# Fitting a helical minibinder to an S4 domain

The surface this binder covers is largely helical and rich in arginine, with a tryptophan and a phenylalanine set among the positive charges. It belongs to an RNA-binding S4 domain-containing protein from Sphingomonas, and the binder is a miniprotein of 70 residues.

Target sequence: MATEAGGPAGGAGPSQRLDRFLWFVRLVKTRSLAQTIAEAGRLRIDGRVVDRAHAPVRPGNVLTFALDGRVRVIRVEALPARRGPALEARKCYADLSPPPLKTTCSNGEDVDAPGREP

Starting binder sequence: GFREFMRRKKREVRSEADFQRVFDEWWDYSNRSIKEMRRSGLLSPAEVDRIDEEHDRDLEEFIREWDRAQ

Computed backbone of the complex, before any changes:
């Protein structure tokens, strides 16, 4: 229990409100949108649906949500103290979202599923 | 209003702890104000959105001002 005095460093230590995290790391443009996403009942933290803007977020949590018709999957790496520059914000999470399927048919020799490409 | 609140509270900020406290107070005040405006129906949704965006800009400026002062 090396971190019990200040809360666990890798456990249930400091948390941040979901709406603040989303806005601080620039995943959403406005606080109002962050609150809307958090309250809509469509965002998951570690697979559990949440529906409150103040839901706690901690490093290691995986957030799954839809924004503009796309599914975003991110893992929280750190909780920023405030909304900072975009480069610093990107260090606070890892983007695990699947890339869109690439349909690069410009020459018809696109790499594809196994064994189908000539 | 909101900007006057921010200007007054910014004078209280002398430390990181003060900054976090004032930021929390402002976040809560802004959230309640925007929700009340939407519920009341006294302003159009577009006008409330503009005010909400103005609050976001003012909060971001507060953050930048504090970071520069450090």

Every gain, loss or lack of change described here, like every structure, comes from computation rather than measurement.

The binder meets the target with its second and third helices. Binder F23, W27 and L59 lie against the patch around target R20, W23 and F24, while binder D24, D52, D56, E60 and D67 pair with target arginines. Each variant is built from and compared with the working design, the best so far, which at first is the starting sequence.

## 1. Positions 24, 59, 60 and 63

The swaps are D to Q at position 24, L to F at position 59, E to Q at position 60 and I to M at position 63. Together they are predicted to impair binding.

Binder D24 forms a salt bridge with target R20, and binder E60 with target R26 and R83. Binder L59 and I63 rest on target W23 and R82 respectively. The variant cannot be placed reliably, so its contacts are unknown. Lost negative charge is one possible cause, and the starting design stays.

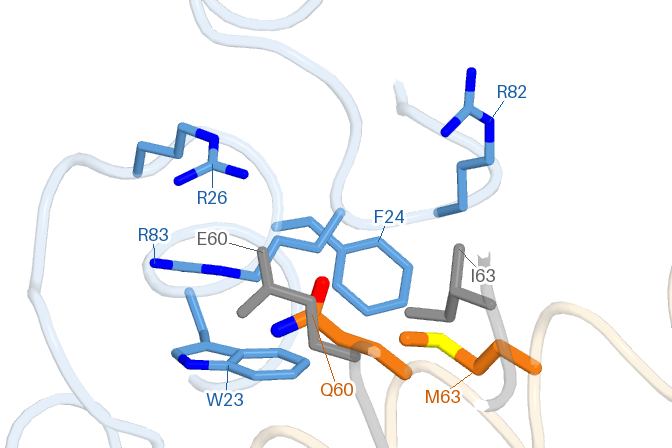
The E to Q swap at position 60 and I to M at position 63, with old side chains gray, new ones orange, and target W23, F24, R26, R82 and R83 blue. Here and below, any dashes link polar atoms that lie close in one sampled model; the text follows the consensus of the predictions, so the two can differ.

## 2. Position 60

Swapping E to M at position 60 has a negative predicted effect.

No dependable model of this complex emerges. Methionine offers a long side chain for packing but cannot replace the glutamate's salt bridges to target R26 and R83, which suggests that the charge matters. Binder E60 is retained.

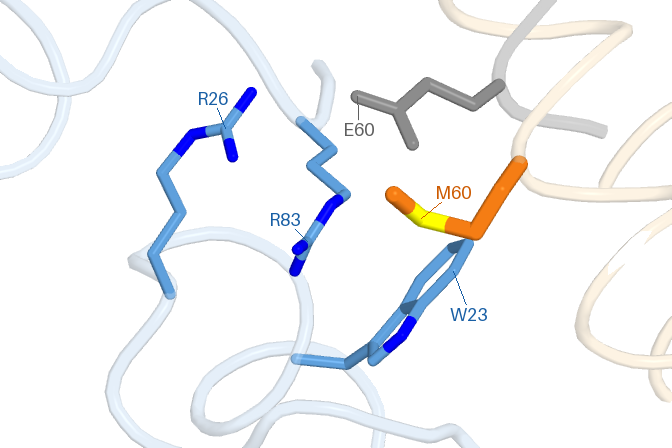
The E to M swap at position 60, beside target W23, R26 and R83.

## 3. Position 27

Changing W to F at position 27 is predicted to improve binding.

On helix 2, the tryptophan lies against target D19, R20, W23 and R31, and in this model phenylalanine keeps all but W23. Binder D28 gains a salt bridge to target R17, while binder D56 loses its packing with target W23 and binder E60 its bridge to target R26. A compact, wholly nonpolar ring may fit better among the arginine side chains. This variant becomes the working design.

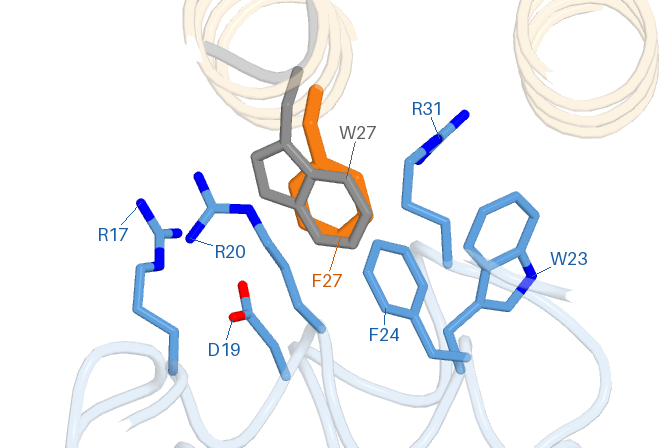
The W to F swap at position 27, among target R17, D19, R20, W23 and R31.

## 4. Positions 19, 27, 30 and 31

This variant combines F to Y at position 19, F to E at position 27, S to Q at position 30 and N to Y at position 31. The predicted effect is strongly negative.

All four sit on helix 2, where binder F19 grazes target R82, binder S30 and N31 hydrogen-bond to target R31, and binder F27 packs alongside. The variant's placement is uncertain. Trading a packed ring for a charge may be costly even on a positive surface, but the swaps cannot be separated, and none is kept.

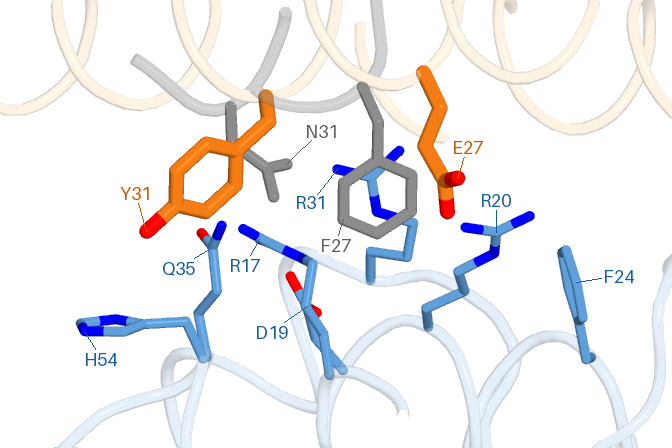
The F to E swap at position 27 and N to Y at position 31, near target D19, R20, R31 and Q35.

## 5. Positions 16, 23, 35 and 56

Together, E to Q at position 16, F to A at position 23, K to R at position 35 and D to A at position 56 are predicted to impair binding severely.

Binder E16 pairs with target R82, and binder K35 with target E39. Binder F23 covers target R20, W23 and F24, while binder D56 holds target R31 by both backbone and side chain. Alanine can do neither job, a plausible explanation, although there is no reliable structure to check it against. The working design stands.

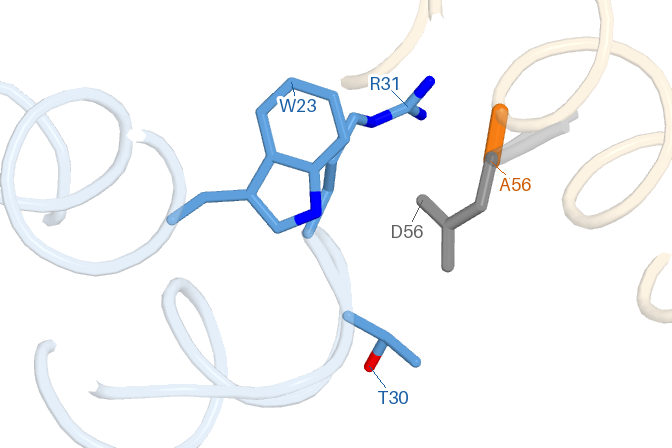
The D to A swap at position 56, with target W23, T30 and R31.

## 6. Positions 30, 37, 46 and 49

The swaps are S to A at position 30, M to L at position 37, A to E at position 46 and D to E at position 49. Their predicted effect is positive.

Only position 30 touches the target steadily: serine's hydrogen bond to target R31 gives way to alanine packing against the same residue. Binder D56 also regains contact with target W23. Alanine favors helices, and added negative charge could suit this basic surface, but no single swap can take the credit. All four carry forward.

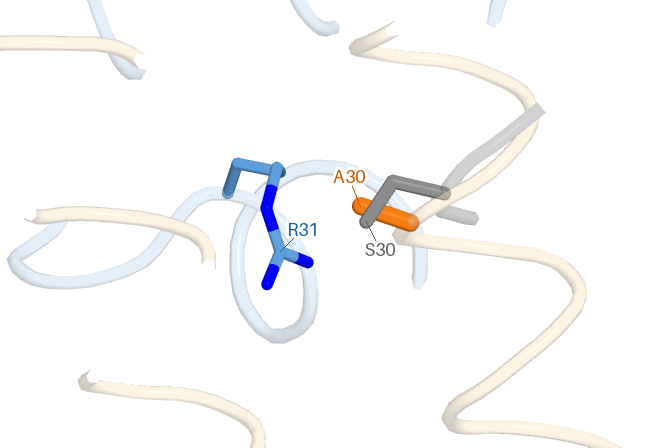
The S to A swap at position 30, next to target R31.

## 7. Positions 20, 27, 31 and 52

For Q to V at position 20, F to Y at position 27, N to Y at position 31 and D to L at position 52, the predicted effect is strongly negative.

Binder Q20 hydrogen-bonds to target R20 and the backbone of target A81. Binder F27, N31 and D52 all engage target R31, with the aspartate also bonding to target S32. Valine and leucine cannot make such side-chain bonds, and the tyrosines may crowd the site. This remains a guess, since the variant finds no convincing position, and it is set aside.

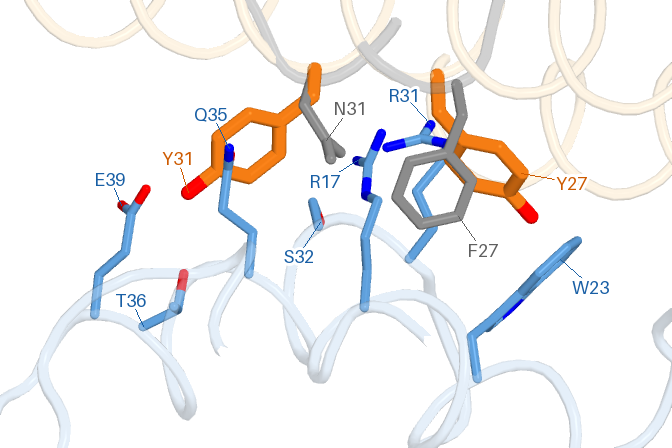
The F to Y swap at position 27 and N to Y at position 31, overlaid on the earlier design's pose near target W23, R31, S32 and Q35.

## 8. Positions 16, 19, 20 and 52

Here E to D at position 16, F to Y at position 19, Q to H at position 20 and D to L at position 52 are predicted to impair binding greatly.

The first three alter the stretch of helix 2 facing target A81 and R82. The last again removes a carboxylate that holds target R31 and S32. That shared swap is a reasonable suspect, but it is not isolated and the new contacts cannot be modelled with confidence. Nothing carries forward.

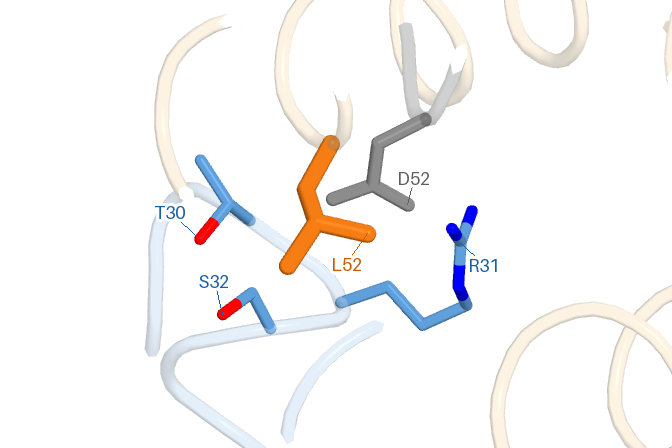
The D to L swap at position 52, beside target T30, R31 and S32.

## 9. Position 27

The single swap F to Q at position 27 has a large negative predicted effect.

In the working design, the ring touches target D19, R20, W23 and R31. With glutamine, the binder has no trustworthy placement. A flexible, polar amide probably cannot stand in for a broad nonpolar face, and phenylalanine stays.

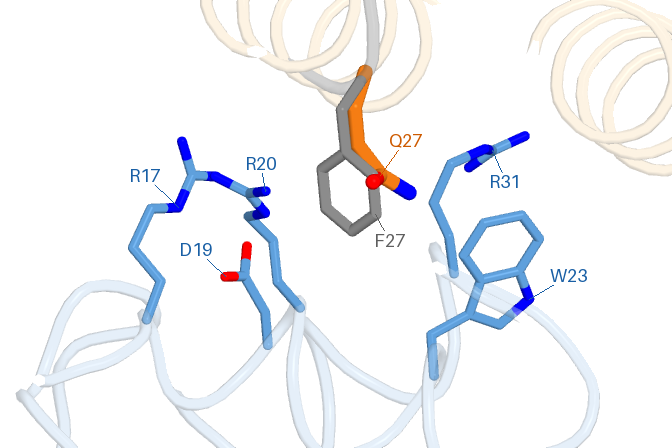
The F to Q swap at position 27, superimposed on the earlier design's pose with target D19, R20, W23 and R31.

## 10. Positions 24, 27, 60 and 67

This variant carries D to G at position 24, F to W at position 27, E to L at position 60 and D to R at position 67. It is predicted to impair binding sharply.

Binder D24 bridges to target R17 and R20, binder E60 to target R83, and binder D67 to target R82. These acids all disappear, and the new arginine could repel target R82. Glycine may also loosen helix 2, while tryptophan undoes an earlier gain. The variant's arrangement is unresolved, and the swaps are dropped.

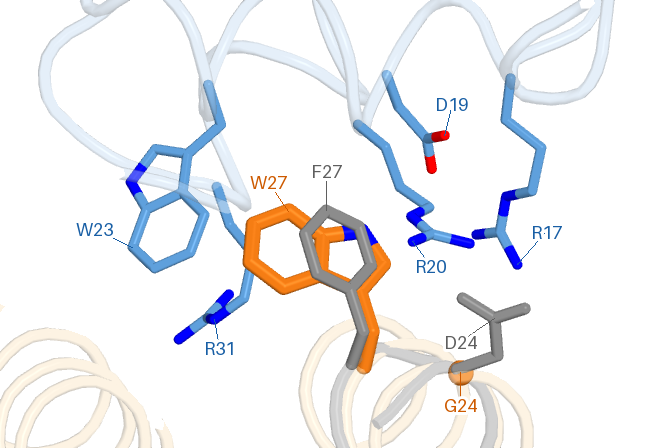
The F to W swap at position 27 and D to G at position 24, laid over the earlier design's pose near target R17, R20, W23 and R31.

## 11. Position 17

Swapping A to R at position 17 is predicted to leave binding about the same.

Neither side chain makes lasting contact with the target, which probably explains the tolerance. Elsewhere, binder F19 settles against target R82 and binder D28 pairs with target R20, while binder Q20 loses its hydrogen bond to that arginine. The working design keeps alanine.

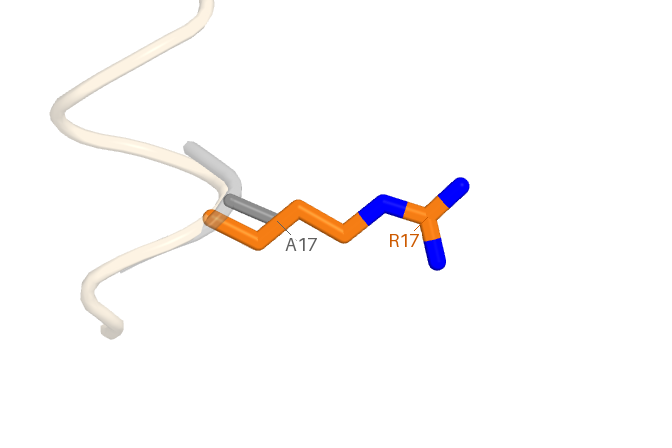
The A to R swap at position 17, with no target residue near enough to draw.

## 12. Position 26

Swapping W to M at position 26 is predicted to improve binding greatly.

Neither residue at this helix 2 position touches the target steadily. Binder F19 gains packing against target R82, but it does so in the previous, neutral variant too, so the contacts do not explain the gain. Perhaps the smaller, flexible methionine lets the binder's helices settle more favorably. This is the new working design.

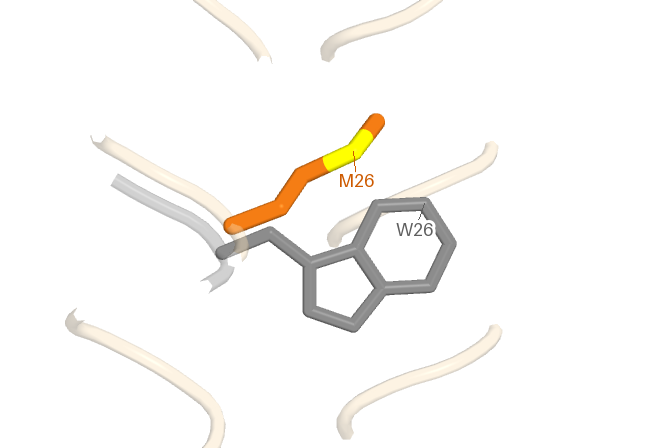
The W to M swap at position 26, with no target residue within drawing distance.

## 13. Positions 27, 30, 56 and 70

The swaps F to L at position 27, A to T at position 30, D to S at position 56 and Q to S at position 70 have a strongly negative predicted effect.

Binder L27 touches target R17, R20 and R31, giving up the ring's contacts with target D19 and W23. Binder T30 and S56 both hydrogen-bond to target R31, but the salt bridge from position 56 is gone. The binder's last residue loses its glancing contact with target R82. The new hydrogen bonds apparently do not repay the lost ring and charge, and the variant is dropped.

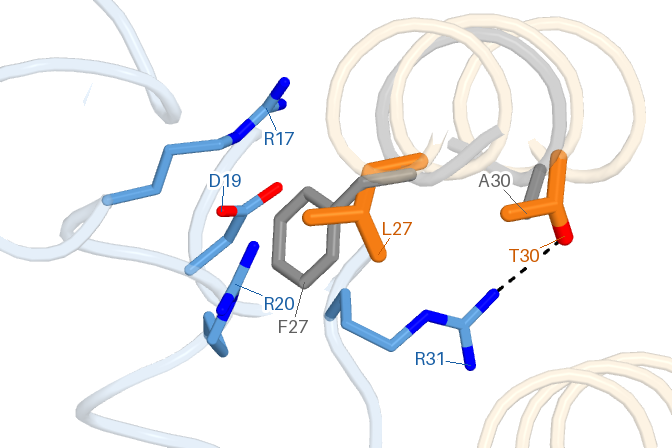
The F to L swap at position 27 and A to T at position 30, with the old binder overlaid on the new pose near target R17, D19, R20 and R31.

## 14. Position 27

With F to V at position 27, the predicted effect is large and negative.

Valine reaches only target R31, leaving target D19 and W23. Binder E16, F19 and Q20 also lose their contacts with the target loop at A81 and R82, although binder E49 and I63 gain contacts with target K29 and F24. Short, branched valine seems too small for the site, so phenylalanine remains.

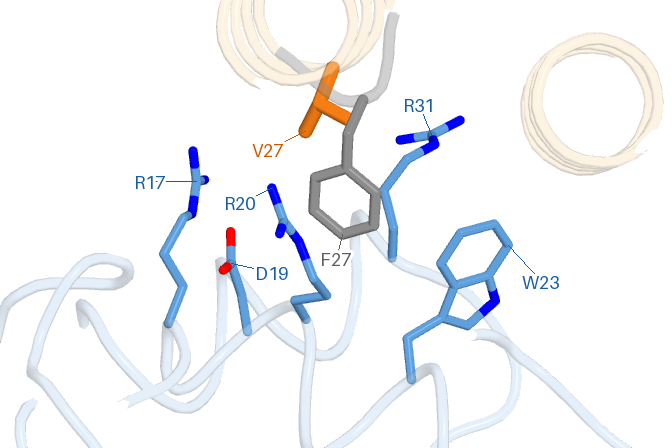
The F to V swap at position 27, facing target D19, R20, W23 and R31.

## 15. Position 67

Changing D to E at position 67 is predicted to impair binding severely.

Near the end of helix 3, either acid packs against target R82 and forms a salt bridge with it, so the local contacts give no explanation. However, binder E16 and F19 both lose hold of that arginine. The extra methylene may shift it away from them, a cost that new packing by binder F27 and I63 seems not to offset. Aspartate is kept.

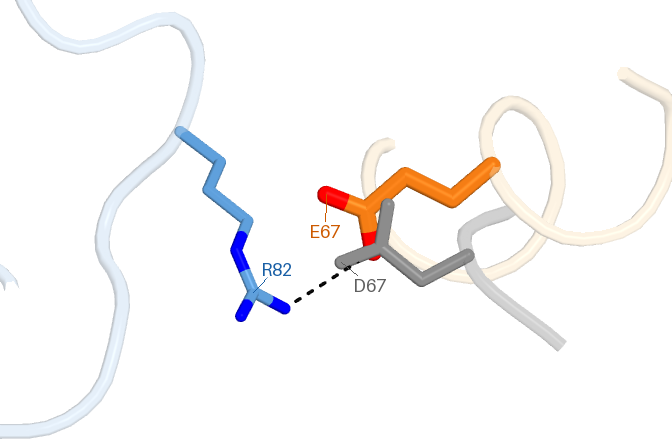
The D to E swap at position 67, beside target R82.

## 16. Positions 26, 27, 30 and 46

This variant makes the swaps M to W at position 26, F to W at position 27, A to S at position 30 and E to A at position 46. The predicted effect is strongly negative.

Each restores a starting residue. Binder W26 brushes target R31, binder W27 and S30 hydrogen-bond to target D19 and R31 respectively, and position 46 still has no steady contact. Meanwhile, binder Q20 loses its bond to target R20, and binder D24 its bridge to target R17. Bulkier rings may disturb the seating of helix 2 despite the added hydrogen bonds. The working design is unchanged.

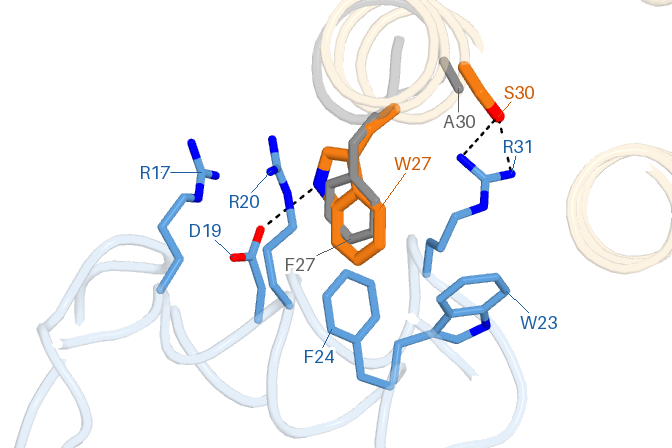
The F to W swap at position 27 and A to S at position 30, among target D19, R20, W23 and R31.

## 17. Position 27

Swapping F to M at position 27 is predicted to impair binding greatly.

Methionine reaches target R17, D19, R20 and R31 but misses target W23, and binder E16 and F19 let go of target R82. Taken with the valine result, this suggests that hydrophobicity alone is insufficient and that the flat, rigid ring matters. The swap is not kept.

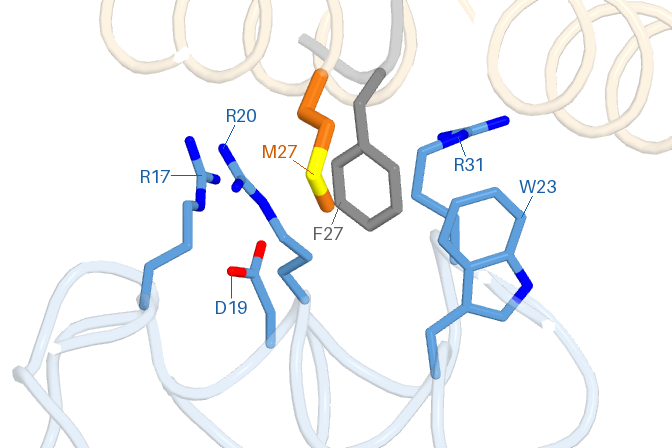
The F to M swap at position 27, with target R17, D19, R20, W23 and R31.

## The final design

The best design is variant 12, predicted to bind far better than the start. It carries W to M at position 26, W to F at position 27, S to A at position 30, M to L at position 37, A to E at position 46 and D to E at position 49.

Final binder sequence: GFREFMRRKKREVRSEADFQRVFDEMFDYANRSIKELRRSGLLSPEEVERIDEEHDRDLEEFIREWDRAQ

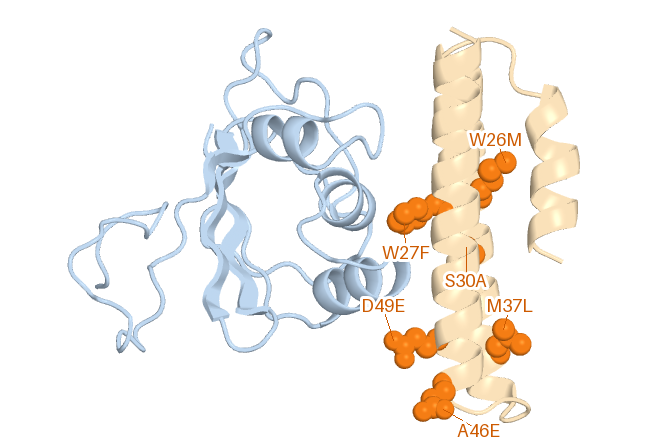
The whole final complex, with the target pale blue, the binder pale orange and side chains that differ from the start as orange spheres.

## What this target wants from a binder

The predictions favor an aromatic center surrounded by acids. Binder F23 and F27 cover the patch around target W23. At position 27, phenylalanine outperforms tryptophan, glutamine, valine and methionine in single swaps. Next door at position 26, methionine is strongly preferred to tryptophan despite making no steady target contact. Alanine at position 30 fits against target R31, though its support comes only from combined swaps.

Around this center, the modelled interface pairs binder D24 with target R17 and R20, binder D52 and D56 with target R31, binder E60 with target R83, and binder E16 and D67 with target R82. The amides of binder Q20 and N31 add hydrogen bonds. Single swaps support glutamate at position 60 and the shorter aspartate at position 67, while evidence for the other polar positions comes from grouped changes.

The predictions argue against removing these acids, lengthening the one at position 67, replacing the phenyl ring at position 27, or returning tryptophan to position 26.